# Designing a minibinder for a secreted halobacterial glycoprotein

An exposed β-strand offers backbone hydrogen bonds that water can satisfy just as well. A binder has to pair with that backbone while also accommodating the greasy and charged side chains around it. This was the problem posed by a secreted glycoprotein from Halobacteria, whose sequence here may represent a single domain.

Target: MIRRKFLAISGLFLSSGCLPELEDSKDSEFLISNKRDSELDVSIRLKGGERGFAVEGFMLDSGETGQFAAGFVGVAKNMTVVAKILSPQEATYQQKEIPVGIPEYDIRIQPNSISVVWVAH

Starting 69-residue minibinder: RRWRVIVFLKGNRRGRRRIREIIEQILRENPDLDRFLRRLLRDLIDMLDEDDDYEDDGDDSAYLEIEEV

In silico complex, binder last:
Amino acid sequence: MIRRKFLAISGLFLSSGCLPELEDSKDSEFLISNKRDSELDVSIRLKGGERGFAVEGFMLDSGETGQFAAGFVGVAKNMTVVAKILSPQEATYQQKEIPVGIPEYDIRIQPNSISVVWVAH
Amino acid sequence: RRWRVIVFLKGNRRGRRRIREIIEQILRENPDLDRFLRRLLRDLIDMLDEDDDYEDDGDDSAYLEIEEV
Repeated sequence: MIRRKFLAISGLFLSSGCLPELEDSKDSEFLISNKRDSELDVSIRLKGGERGFAVEGFMLDSGETGQFAAGFVGVAKNMTVVAKILSPQEATYQQKEIPVGIPEYDIRIQPNSISVVWVAH
Repeated sequence: RRWRVIVFLKGNRRGRRRIREIIEQILRENPDLDRFLRRLLRDLIDMLDEDDDYEDDGDDSAYLEIEEV
């Protein structure tokens, strides 16, 4: 089995010990709910700033909710979230622009759709 | 059951190509890779190809981290 953690740094980057984009960020919580009756492999991609993106991969049993936290620095008013089913059916996805700065986003994988919702608190 | 992949780029075409090459190498060198991780990395390659429009902001840095959670 390959190493659990890979790091690759290229070019003239000289940074060590600092987070590239999250110097002064606030984390938001993302919940991903599998509302279908089978196990799903899903990926959640966040693209908001010009400096990178994060991808979270989940294996979710039927009815399971996964979660992760992510921070956004230097992002305009919106970011793009892409929720995609990798298995059993790879072509199913939802892409949505969402406002930044919300404490919690809820991604619901429903029988015939994927929805992204949020509530300002 | 969960994998996290962090990619840091500064809209850098060279960094995207470098990350893509590293992922392709991981896939080639590890035919027994966890099935879910392989699927996730393949999807990431497709995403990097789709997002090909970039200004080179003068920074050649690229960062890739893959971690099982």

Nothing here was measured: every structure and every effect on binding is a prediction.

The binder's first strand paired with the target around F53, V55 and G57, and its second with target F6 and A8. Its second helix lay across target D41, K84 and L86. Each candidate was made from the current lead and compared with it, and the position of a change always refers to the binder.

## The second helix and the strands

The first candidate changed K to E at position 10, G to V at 11 and R to K at 39, and binding was predicted to go down. Loop positions 10 and 11 had only grazed target E50, while binder R39 had formed a salt bridge with target D41 and lain against L86 and S87. The variant could not be placed reliably, leaving the cause open.

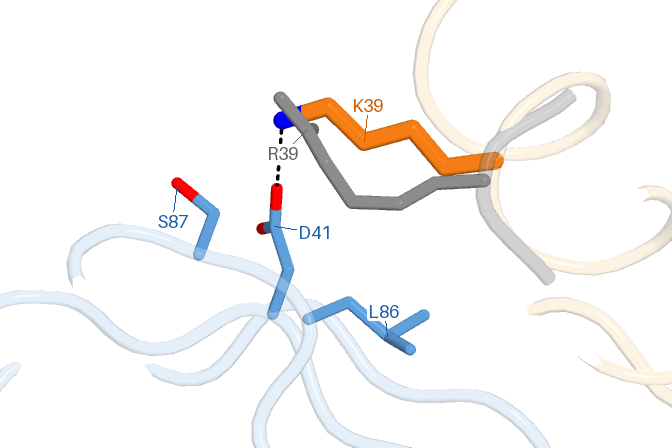
R to K at position 39 near target D41, L86 and S87, with the old side chain gray, the new one orange and the target's residues blue. The close-ups each come from a single predicted structure, whose polar contacts are dashed; the text follows the consensus of the predictions, so the two can differ.

With D to E at position 43 and E to K at 65, predicted binding was diminished. Both original acids had paired with target lysines, K84 and K5 respectively. Putting a lysine opposite K5 may have caused repulsion, but there was no trustworthy pose to check.

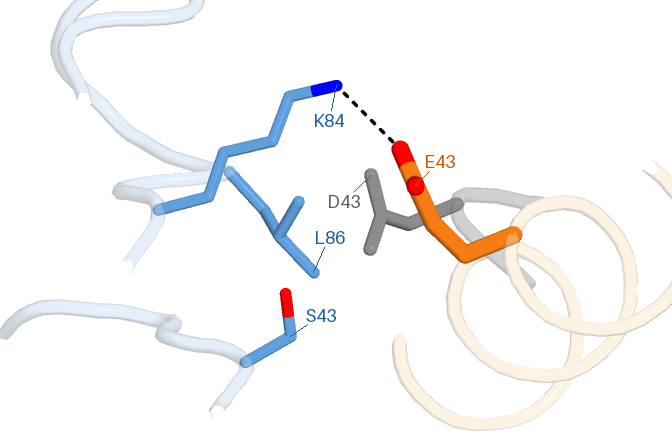
D to E at position 43, with target S43, K84 and L86.

The computed outcome for V to W at position 5 and F to E at 8 was a large loss. Binder V5 had paired its backbone with target V55, and binder F8 had rested on target P20 and R51. Added bulk or added charge could have disturbed the strand, though the pose was too uncertain to tell.

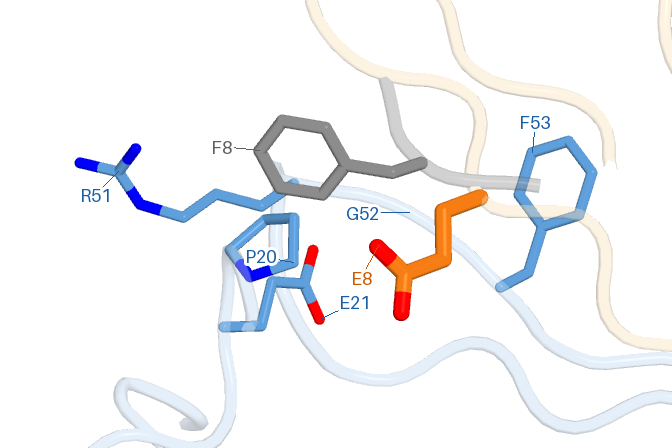
F to E at position 8, laid onto the earlier pose, with target P20, R51 and F53.

Introducing R to H at position 2 raised predicted affinity, making this the current lead. The arginine had formed a salt bridge with target E56, touched F58 and hydrogen-bonded to the Q67 backbone. Histidine instead hydrogen-bonded to E56 and lay against both E56 and F58. A compact polar ring apparently suited this spot better than a long, flexible cation.

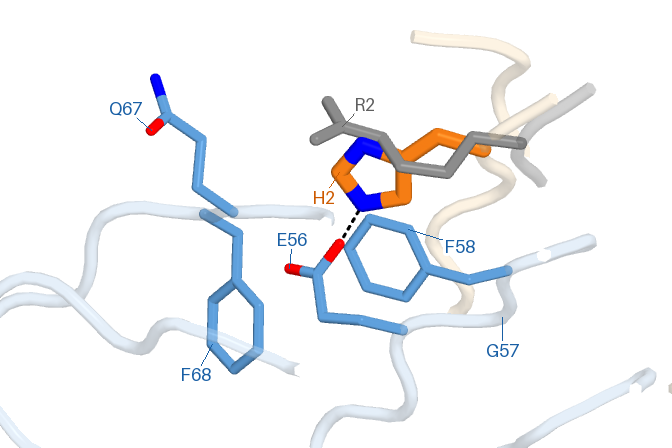
R to H at position 2, with target E56, F58 and Q67.

## Nonpolar patches and the edge near K84

One would have expected the candidate with I to R at position 22 and F to L at 36 to bind about as tightly as the current lead, which stayed. Arginine only brushed target L7 and A8, where isoleucine had packed against A8. Leucine kept the phenylalanine's contacts with target D41, G57, F58 and M59.

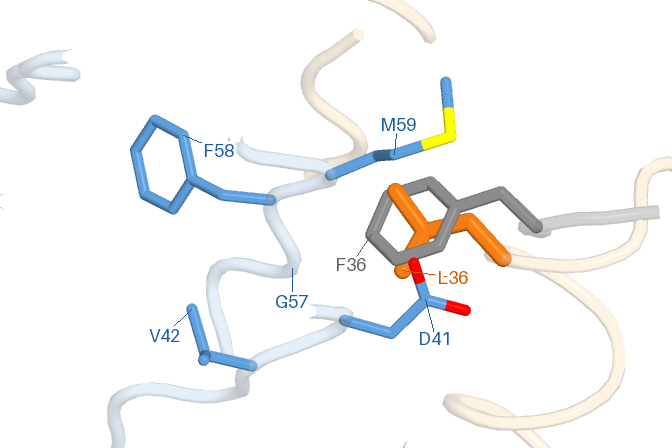
F to L at position 36, with target D41, G57, F58 and M59.

When F to E at position 8, L to I at 40 and D to M at 51 were applied, modelled binding fell. Position 8 traded target P20 for F13, putting a carboxylate against a nonpolar ring, a plausible cost. Position 40 still met target G57, and the new methionine hardly reached target F53.

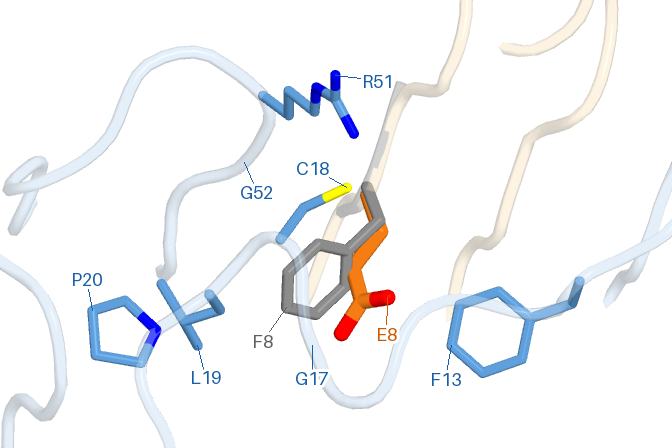
F to E at position 8, with target F13, P20 and R51.

Combining D to E at position 43 with Y to F at 63 weakened predicted binding. The glutamate kept the salt bridge to target K84. Binder Y63 had covered target L7, I9, F13 and L19, whereas phenylalanine held only L7, though the pairing prevented blaming that change alone.

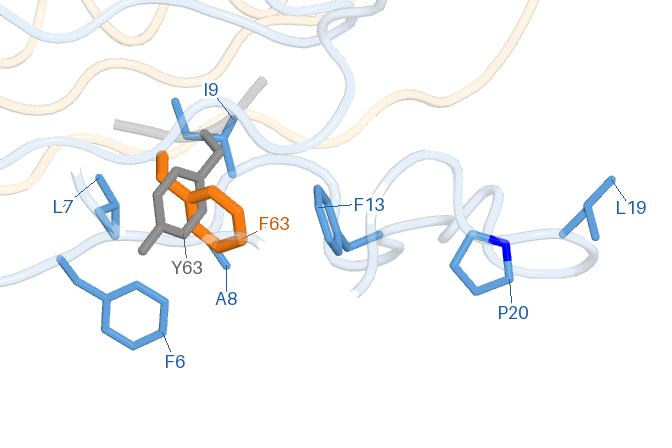
Y to F at position 63, with target L7, I9, F13 and L19.

For F to E at position 8 together with D to E at 43, the prediction was a large loss. Position 8 left target P20 and lay against R51 without forming a salt bridge, so its charge seemed to earn little. Position 43 retained target K84 and L86.

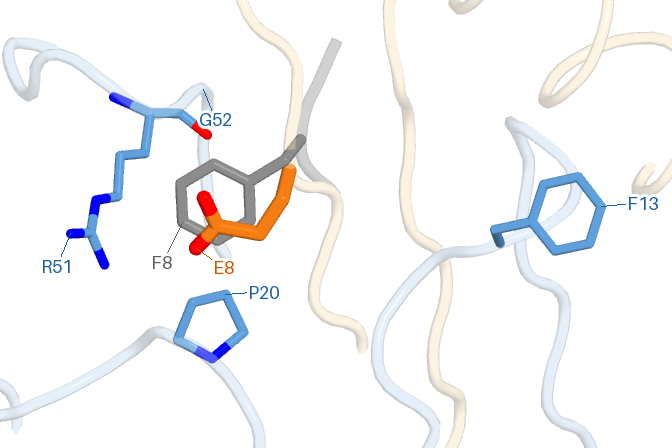
F to E at position 8, with target F13, P20 and R51.

Introducing D to E at position 43 by itself sharply lowered predicted affinity. The bridge to target K84 survived, but packing against L86 went, as did binder H2's packing on target E56. The extra methylene may have been hard to accommodate, although these contacts did not fully explain so large a drop.

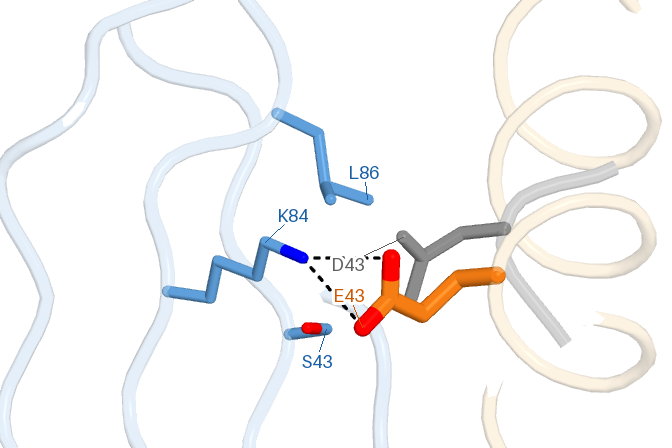
D to E at position 43, with target S43, K84 and L86.

The candidate with F to V at position 8, L to E at 40 and E to I at 67 was expected to bind more tightly, and became the current lead. Valine moved from target P20 to F13 and V73. The glutamate, replacing a leucine on target G57, bridged to R45 and packed against V55. Isoleucine turned a glancing contact into packing with target I2 and K5. Each was a sensible chemical match, but none was tested alone.

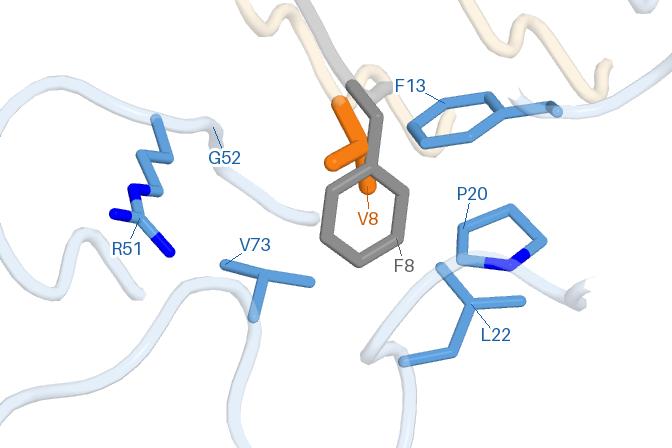
F to V at position 8, with target F13, P20 and V73.

## Along the target's N-terminal strand

With D to N at position 32 and Y to F at 63, computed binding stayed about flat, and neither was kept. Asparagine replaced a salt bridge to target R4 with a hydrogen bond. Phenylalanine retained target L7, I9 and F13, exchanging P20 and L22 for L19. The tyrosine hydroxyl therefore looked dispensable in this setting.

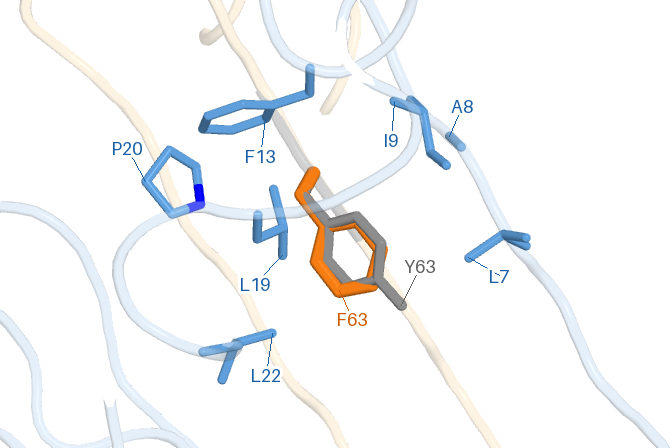
Y to F at position 63, with target L7, I9, F13 and L19.

After I to R at position 22 and D to M at 51, predicted binding was enhanced, and both were carried forward. This time the arginine kept the packing against target A8 and added a hydrogen bond to the L7 backbone. Position 51 had no lasting contact before or after. The new bond may have helped, but the arginine had not made it in the earlier, neutral candidate, so its value probably depended on context.

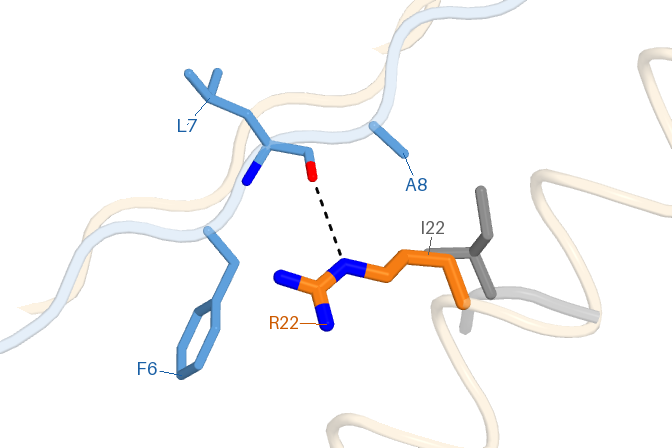
I to R at position 22, with target F6, L7 and A8.

The modelled outcome for R to S at position 1, D to E at 43 and E to K at 65 was a loss. The pose shifted, and position 1 lost its backbone bond to target M59. Lysine gave up the glutamate's packing on target K5 and L7, and binder R22 came away from the target strand. Position 43, which had been out of steady contact, gained salt bridges to target R45 and K84, but these evidently did not compensate.

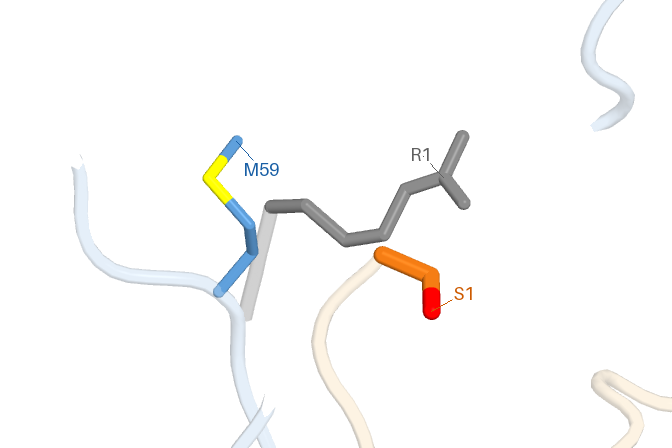
R to S at position 1, with target M59.

Introducing D to Q at position 52 and L to K at 64 greatly lowered predicted affinity. Position 52 had made no steady contact, whereas binder L64 had paired its backbone with target A8. A charge within that strand was the likelier culprit, but no dependable pose emerged.

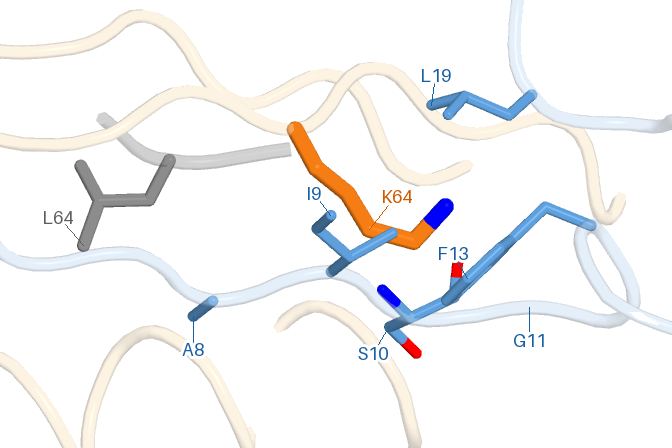
L to K at position 64, laid onto the earlier pose, with target A8, I9 and S10.

## Side chains on the strands and helix

One would have expected V to A at position 5 with F to G at 36 to bind far more weakly. Alanine preserved the backbone bond to target V55. Binder F36 had by now settled against target D41, L86 and S87, and glycine left only a faint touch on L86. Lost packing and a more flexible helix could both have contributed.

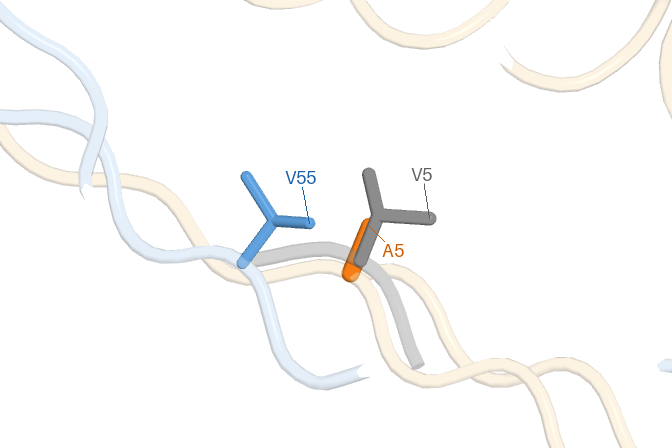
V to A at position 5, with target V55.

When I to S at position 6, M to K at 51 and E to D at 65 were applied, predicted binding went down. Position 6 stayed marginal to target F53 and A54, and position 51 stayed out of contact. The shorter aspartate only skimmed target K5 and L7, suggesting that reach mattered at 65. Binder R22 also lost its bond to the target backbone.

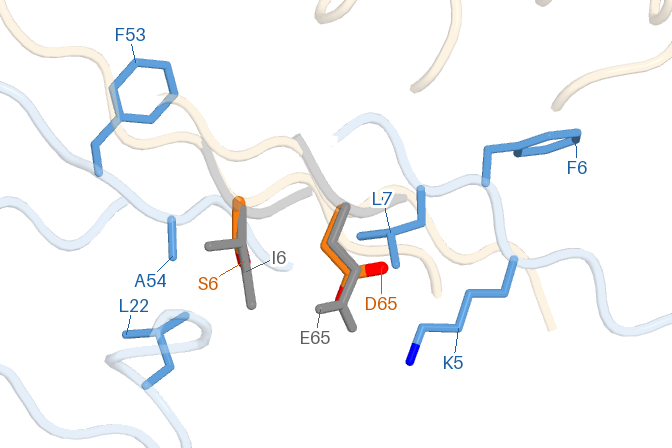
E to D at position 65 and I to S at 6, with target K5, L7, F53 and A54.

With F to M at position 36 and V to I at 69, computed binding was diminished. Methionine kept target D41 and L86 but lost S87, while position 69 still only grazed the target's N-terminus. A flexible chain may have filled this patch less well than phenylalanine, or than leucine had in an earlier setting.

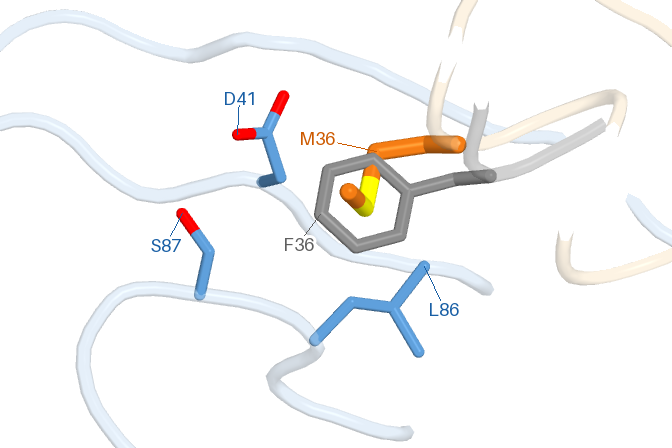
F to M at position 36, with target D41, L86 and S87.

## The binder's N-terminus and loops

The predicted outcome for R to S at position 1 and D to E at 52 was a gain, giving a new current lead. Serine kept the backbone bond to target M59, unlike in the earlier shifted pose, and position 52 remained out of steady contact. Binder W3 picked up target S43, but the contacts offered no clear explanation.

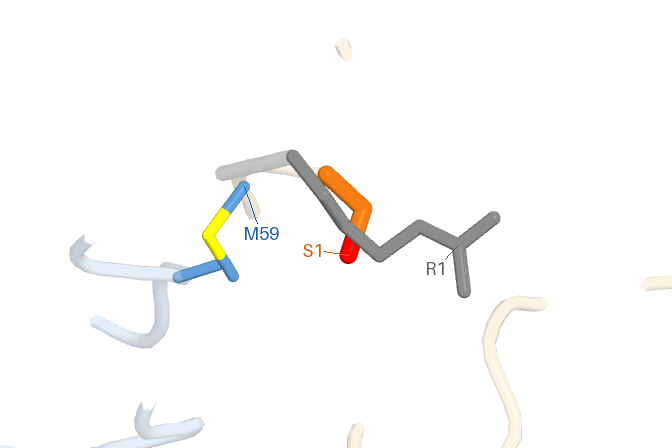
R to S at position 1, with target M59.

Introducing S to Y at position 61 sharply lowered predicted affinity. Serine had hydrogen-bonded to the backbone of target L12 and nestled against F13. Tyrosine lay against L14 instead, and binder D60 and A62 both lost their bonds to target S10. The ring was probably too large for this close-fitting loop.

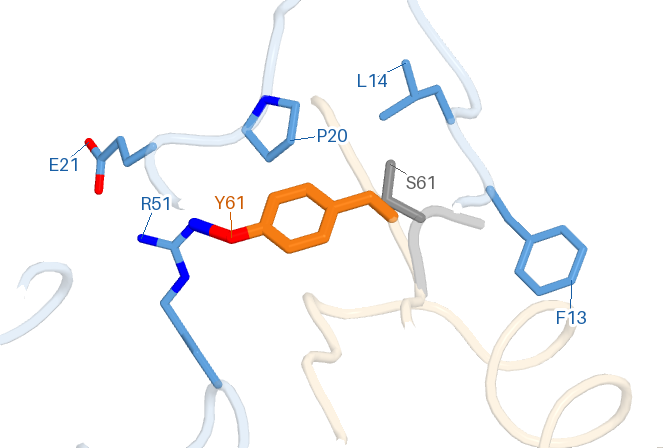
S to Y at position 61, with the old binder laid onto the new pose, near target F13, L14 and P20.

## What this target wants from a binder

The best design overall carried S1, H2, V8, R22, E40, M51, E52 and I67. It was predicted to bind far better than the start, with a confidently modelled interface.

Its sequence: SHWRVIVVLKGNRRGRRRIRERIEQILRENPDLDRFLRRELRDLIDMLDEMEDYEDDGDDSAYLEIIEV

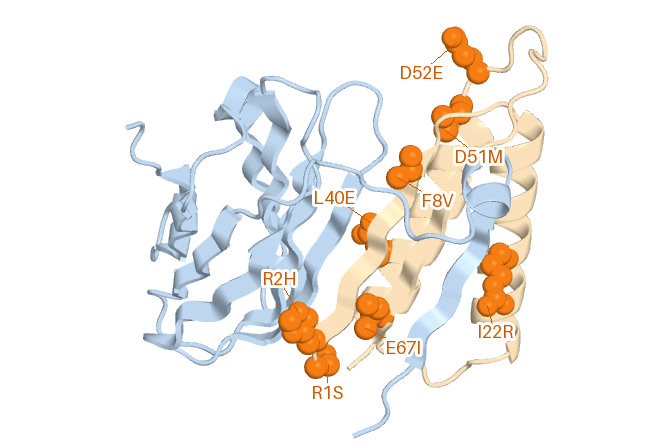
The whole final complex, with the target pale blue, the binder pale orange and the side chains that differ from the start as orange spheres.

The predictions favored backbone pairing on both strands: binder positions 1, 3, 5 and 7 along target M59 to F53, and positions 62, 64, 66 and 68 along target S10 to R4. Around that framework, the clearest preferences were histidine at 2 beside target E56 and F58, and a small serine at 61 beside target L12 and F13.

With less certainty, since these changes came in groups, they favored nonpolar side chains at binder positions 5, 8, 64 and 67, a substantial hydrophobe such as phenylalanine at 36, and an aromatic ring at 63. Charged residues fitted where they had a partner: binder E40 with target R45, binder E65 along target K5 and L7, and binder R22 reaching the target L7 backbone.

The predictions most clearly disfavored glutamate in place of aspartate at 43 and tyrosine at 61. Glutamate at 8, tryptophan or alanine at 5, glycine or methionine at 36, lysine at 64, and lysine or aspartate at 65 appeared only in candidates expected to bind more weakly. As position 43 showed, a salt bridge alone was no assurance of better predicted binding.